Student: The target is a bacterial cupin domain-containing protein: MHAENIIDTLKLTASASGKYTNMILDRANNHLIRLSVMTGPFYWHRHPNSDETFMVLEGVMALDLLNTTLELSHGQMYTVPMGTIHRTRPITERSVNITFELADMETMRVDF

The starting design is a 92-residue minibinder: MILELKSKIKLGESEDQYDILLELEDGKILYVNLQWPFDEEEPATILIVDNEGLIQVPISKITDKPGKTPKEFFEENGDKVIELIDEELAKR

This is the structural model for those sequences.
């Protein structure tokens, strides 16, 4: 994080385990940069007060919307507009992504 | 020996996560994340992150009953969390 400033996501994610690992990488003004390593799906949800930009760093991630599914491979980005119901899941055995979001982003779980 | 916490900065909190930046008495600066699972098959975990990488350990190394929230757990068990961090870093 802070004193060394260079963030090596390959090194950080090499020992990640479990279905979902999430951490803060850095802060830029009033935004957070978070990282997720996934081997299973996250739950359906929406963020009423923040857009959420996803960028995939490893593998292929599905971003499910109510009417369609987007597939993001490494190097691809997509911004989920605030209020949009979505979930994420790996298509490959695991996926790694970062998000860029407001520091006070709220999360509202959506159950079907 | 219990290393003492010099300073603590909250980076974020929710029902299922507590993100903190810790400075220990020996000058170490660490990002620590306590994460409660949304999938009951997964353990509650502590992430310990510094410039050398990530260490991920289950809360069961401290207790079988983690309590209600990660923040409350840290407030109640902070000394034990610091001891665990010191032990894990010493293994490197």

How does it sit?

Tutor: Every structure and binding effect here is computed from modelled interfaces, not measured. The binder's sheet lies against the target strand running from Y20 to R27. Binder Y31 and Q35 hydrogen-bond to that strand's backbone, while L47 and L54 pack around target M23. A binder loop reaches target K19, Y20, F42 and Y43. The best design so far serves as our template, beginning with this one.

Student: The first candidate has D39Q and Q56S. Loop residue D39 forms a salt bridge with target K19, and strand residue Q56 hydrogen-bonds to target S17. With only these differences, would binding remain the same?

Tutor: No, it is predicted to decrease. Q39 rests on target K19 and bonds to the P41 backbone, but has no charge. S56 seems too short to reach the target. Either loss could matter.

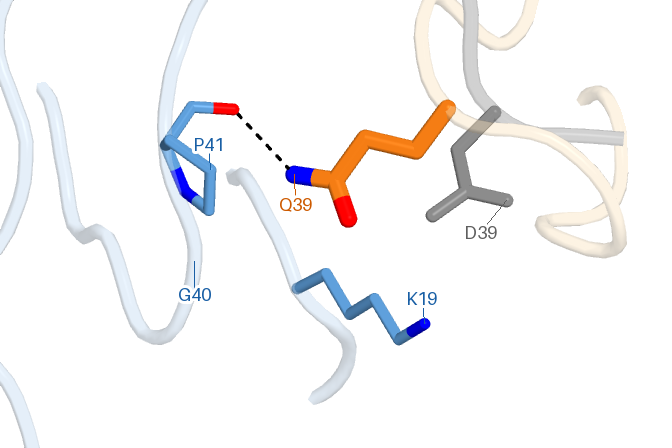
D39Q beside target K19, G40 and P41, with the old side chain gray, the new one orange and the target's residues blue. These views use one predicted model apiece and draw its polar contacts as dashes; a bond that most other predictions lack is treated as absent in the text.

Student: Next come F38P, where a loop phenylalanine packs against target Y20, F42 and Y43, and I82L, in a helix off the interface. Does binding get worse or better?

Tutor: Worse, the model suggests. P38 meets the same three aromatics, and L82 stays clear of the target. Proline may offer them less surface or strain the loop, but the contacts don't settle it.

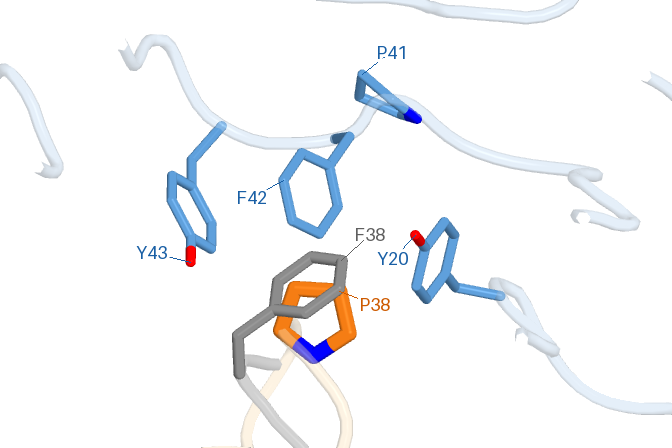
F38P with target Y20, P41, F42 and Y43.

Student: Strand residue D19 lies on target I24 and pairs with R34, while D39 pairs with target K19. What is the net effect of D19S with D39E?

Tutor: A large predicted loss. E39 keeps its salt bridge, but S19 loses target R34 and only grazes I24. Binder Q35 and E42 also lose backbone hydrogen bonds, so the damage may extend along the interface.

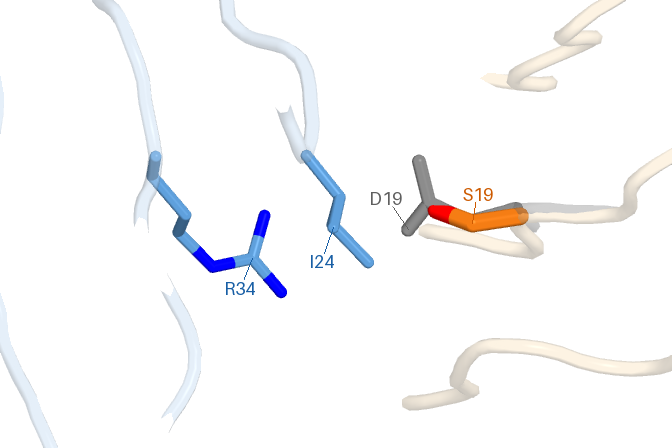
D19S with target I24 and R34.

Student: Strand residue L11 brushes target I24, and loop residue E52 brushes target K11. Would L11Q with E52K leave binding unchanged?

Tutor: Yes, about the same in the prediction, although the binder shifts. Q11 skims target R27, L32 and A103, and K52 remains peripheral. Binder D16 gains target Y43 while Q17 and Y31 lose hydrogen bonds, perhaps an even trade.

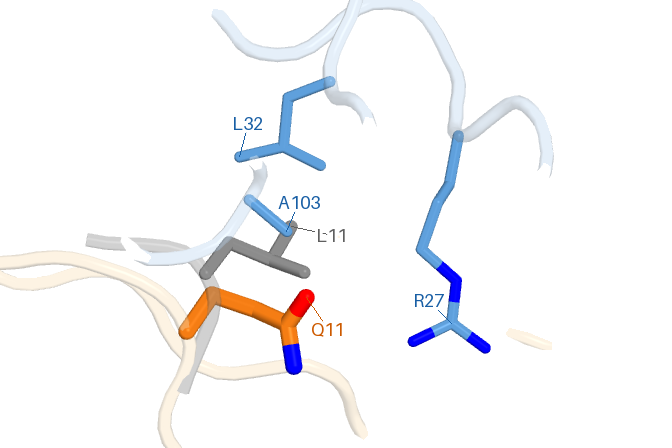
L11Q with target R27, L32 and A103, the old binder laid onto the new pose.

Student: D39F and E52Y put aromatics in place of the acid paired with target K19 and the one near target K11. Worse or better?

Tutor: Worse, by the computation. F39 lies against target K19, Y20 and P41, Y52 hardly engages, and binder N51 loses its bond to target K11. The extra packing apparently cannot offset the lost polar contacts.

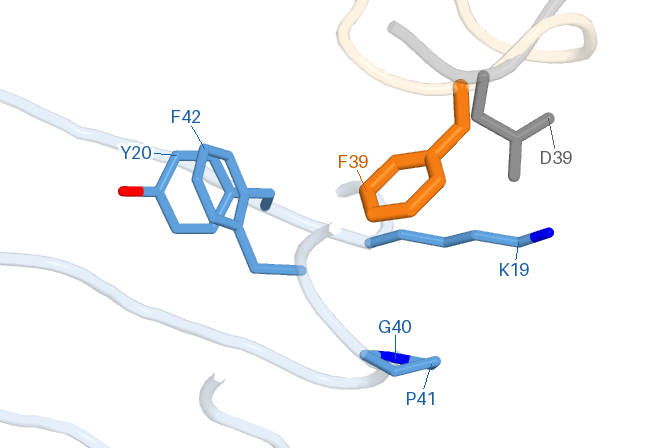
D39F with target K19, Y20, G40, P41 and F42.

Student: Loop residue E42 rests on target K19 and bonds to its backbone, and Q56 holds target S17. What do E42A and Q56E do overall?

Tutor: They lower predicted binding. E56 keeps target S17 and adds hydrogen bonds to G18 and T21, but A42 loses contact, and binder Q35 releases the target N22 backbone. Removing the acid at 42 may cost more than the new bonds return.

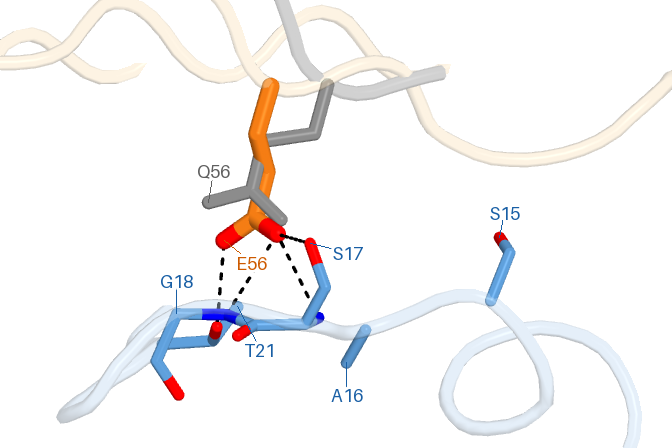
Q56E with target S15, A16, S17, G18 and T21.

Student: Suppose F38Y, at the target's aromatic cluster, joins E42A, beside target K19. Would binding hold steady?

Tutor: No, it is expected to fall. Y38 keeps the same neighbors, A42 again loses contact, and binder Q35 gives up both backbone bonds. Suspicion of E42A grows, though it is never tested alone.

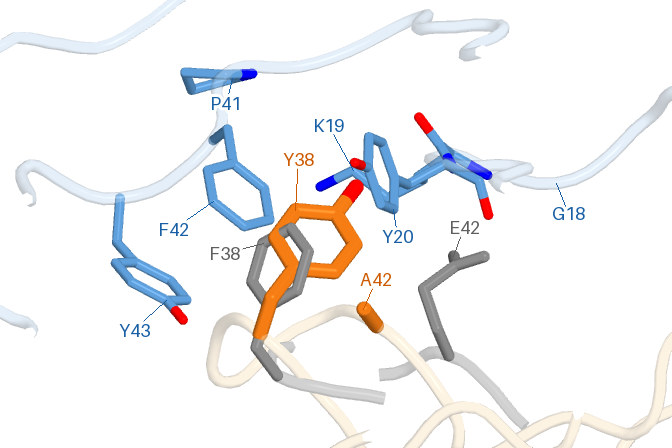
F38Y and E42A with target G18, K19, Y20, P41, F42 and Y43.

Student: In the sheet, Y31 covers target M23 and I24 and bonds to the I24 backbone, while L47 sits on target T21 and M23. Is Y31Q with L47Y worse or better?

Tutor: Far worse in the model. Q31 keeps target I24, and Y47 keeps T21 and bonds to the Y20 backbone, but both leave M23. Binder V49 picks up that methionine, yet losing the original nonpolar cover probably hurts. Binder Q17 and Q35 also lose hydrogen bonds.

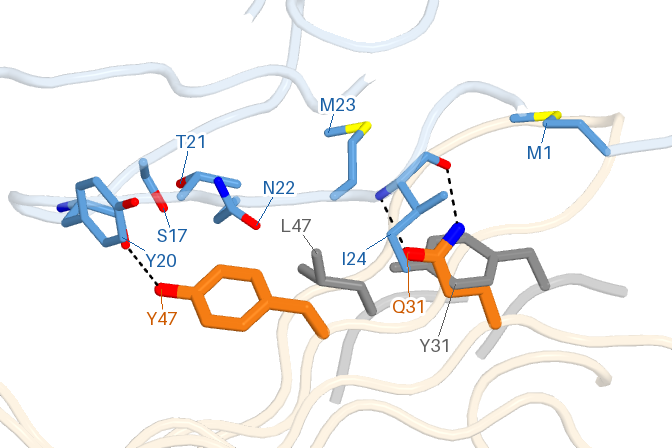
Y31Q and L47Y with target M1, S17, Y20, T21, N22, M23 and I24.

Student: Strand residue L21 has no stable target contact, while L54 packs against target L12 and M23. What is the net effect of L21F with L54Q?

Tutor: A large predicted loss, with no reliable pose from which to read contacts. A polar amide may suit that greasy patch poorly, or the bulkier F21 may disturb the binder's fold.

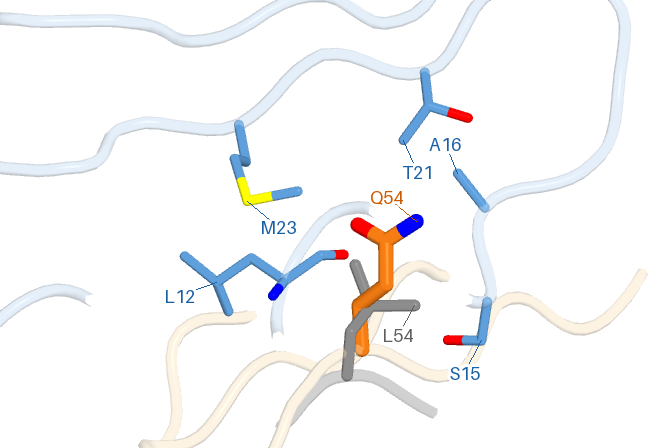
L54Q with target L12, S15, A16, T21 and M23.

Student: L11 only grazes target I24, and E42 holds target K19. With L11I and E42D, would binding stay the same?

Tutor: No, it is predicted to increase, and this becomes the template. I11 packs against target I24, D42 stays on K19 without the backbone bond, and binder Q17 gains target N22. Branched isoleucine suits a strand, and aspartate keeps a charge near the lysine, but the credit cannot be divided.

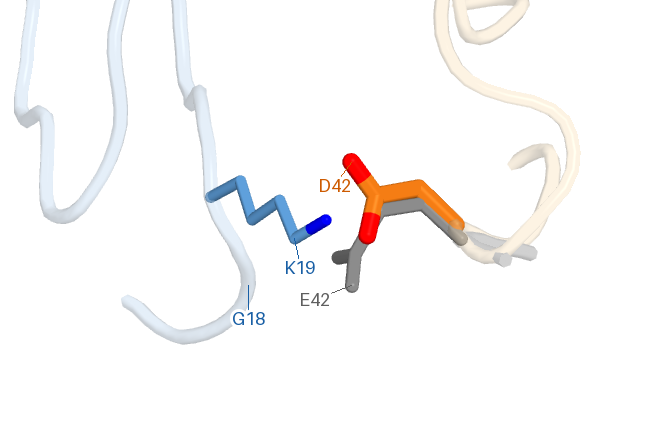
E42D with target G18 and K19.

Student: On this template, take F38Y, against target Y20, F42 and Y43, with E52V, at the fringe by target K11. Worse or better?

Tutor: Predicted to be worse. Y38 keeps its packing and bonds to the target P41 backbone, while the backbone of V52 bonds to target K11. These added contacts leave the decline unexplained.

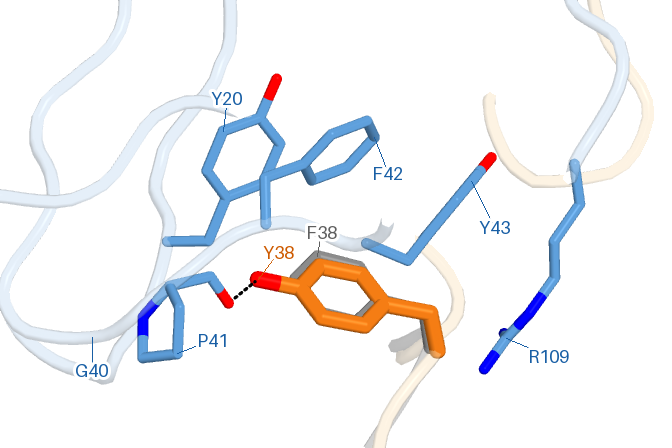
F38Y with target Y20, G40, P41, F42, Y43 and R109.

Student: In the template, D19 lies on target I24, and loop residue E41 pairs with target K19. Where do D19L and E41N leave us?

Tutor: With a net loss in computed binding. L19 still meets target I24, but N41 loses contact. Binder Q17 leaves target N22 and Y31 leaves M23, though E15 gains a salt bridge to target R109. Removing acids near target R34 and K19 is a plausible cost.

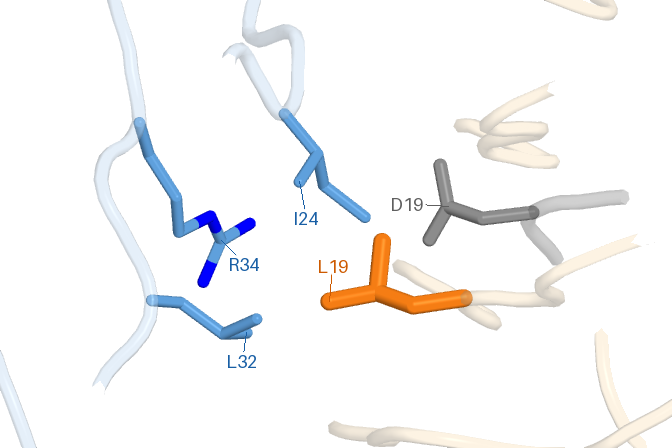
D19L with target I24, L32 and R34.

Student: Now F38Y at the aromatic cluster comes with V49L, where a strand valine lightly touches target L12 and M23. Is binding unchanged?

Tutor: No, the prediction is a decrease. Y38 keeps its partners. L49 reaches target L12, but binder L54 loses that residue and L47 loses target T21, suggesting crowding. Tyrosine at 38 has also accompanied a decline with every partner tried.

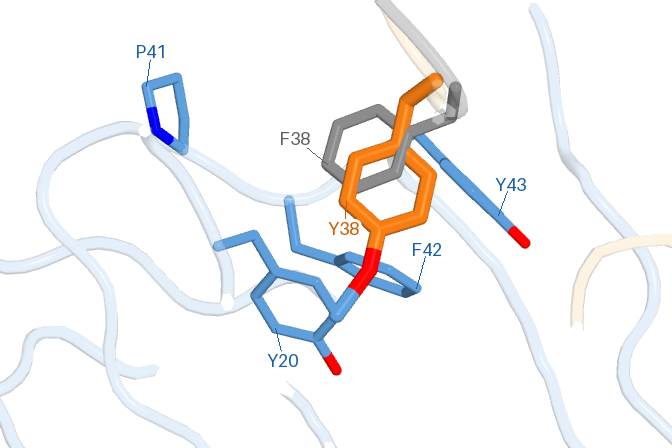
F38Y with target Y20, P41, F42 and Y43.

Student: I29L changes a strand residue with no lasting target contact, and E41K reverses a charge paired with target K19. Worse or better?

Tutor: Most likely worse, as modelled. Neither new residue holds the target. Binder D42 takes up a salt bridge with target K19, but a lysine at 41 may repel that same positive group.

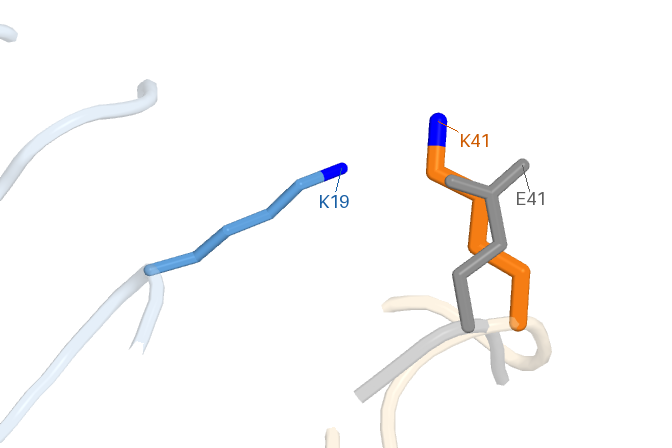
E41K with target K19.

Student: What is the net effect of I29F and E41D, again changing the noncontacting isoleucine and the partner of target K19?

Tutor: Essentially no predicted effect. The F29 backbone bonds to target H2, and D41 only brushes target K19. Nearby negative charge may suffice without a direct salt bridge, or the new bond may compensate.

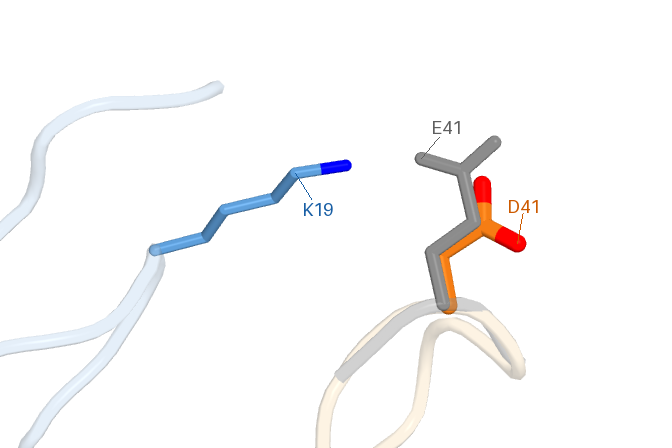
E41D with target K19.

Student: Strand residue N33 grazes target N22, and Q56 now hydrogen-bonds to target S17 and T21. Would binding stay level with N33E and Q56A?

Tutor: No, it is predicted to drop sharply, and no dependable pose emerges. Alanine cannot make the glutamine's side-chain bonds, and E33 may put a charge where the sheets meet. Either could be responsible.

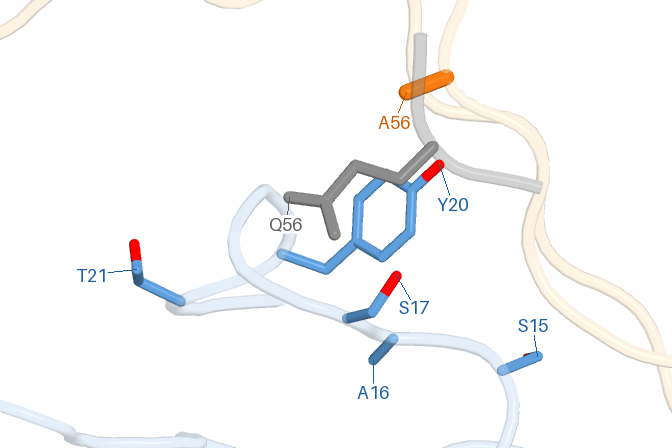
Q56A with target S15, A16, S17, Y20 and T21.

Student: Strand residue G12 scarcely meets target I24, and Q35 bonds to the target N22 backbone. Are G12S and Q35L worse or better?

Tutor: Better in the prediction, so both are kept. S12 hydrogen-bonds to target R34, and L35 packs against target Y20 and T21. Binder I11 gains target L32 and D16 gains Y43, while Q17 loses R34 and Y31 loses M23 and its backbone bond. A new polar anchor and nonpolar packing may together outweigh those losses.

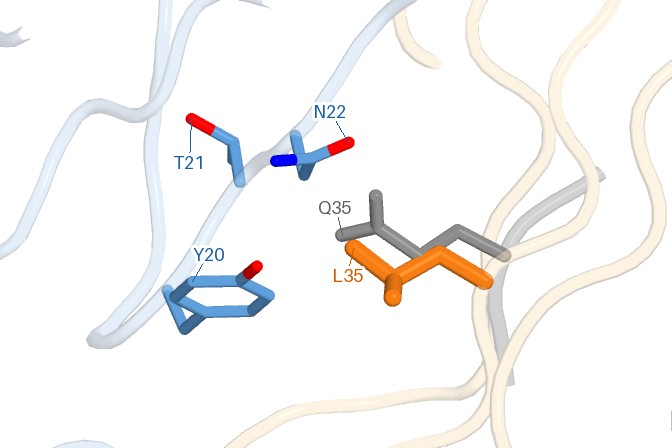
Q35L with target Y20, T21 and N22.

Student: Which design is best overall?

Tutor: That last candidate, carrying L11I, G12S, Q35L and E42D. Its predicted binding is far better than the start's, with a confidently modelled interface. Its sequence is: MILELKSKIKISESEDQYDILLELEDGKILYVNLLWPFDEEDPATILIVDNEGLIQVPISKITDKPGKTPKEFFEENGDKVIELIDEELAKR

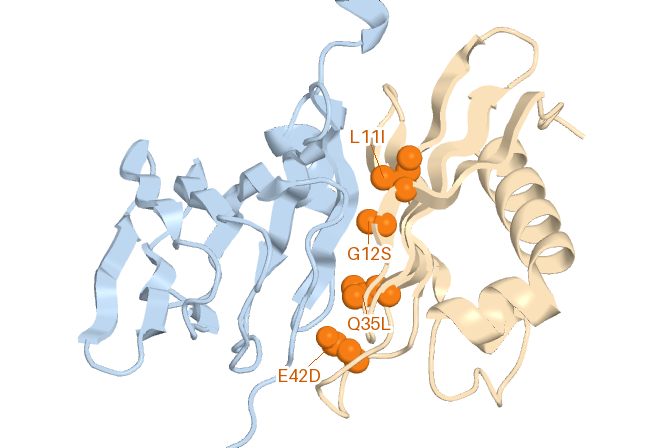
The final complex, with the target pale blue, the binder pale orange and side chains that differ from the start as orange spheres.

Student: So what does this target want from a binder?

Tutor: Mutations came in pairs, so single positions remain inferences. The predictions favor nonpolar cover along the target's strand: binder I11 and Y31 over I24, L35 and L47 around T21, and V49 and L54 over L12 and M23. Binder F38 suits the cluster of target Y20, F42 and Y43.

Around that core they favor polar partners: binder S12 and D19 for target R34, Q17 for target N22, N33 for the target I24 backbone, and Q56 for target S17. Target K19 is best flanked by acids, here binder D39, E41 and D42.

They disfavor removing or reversing those charges, shortening binder Q56, putting polar side chains over target M23, and replacing binder F38 with proline or tyrosine. Extra contacts alone are no guide, since several candidates gain hydrogen bonds and still lose predicted binding.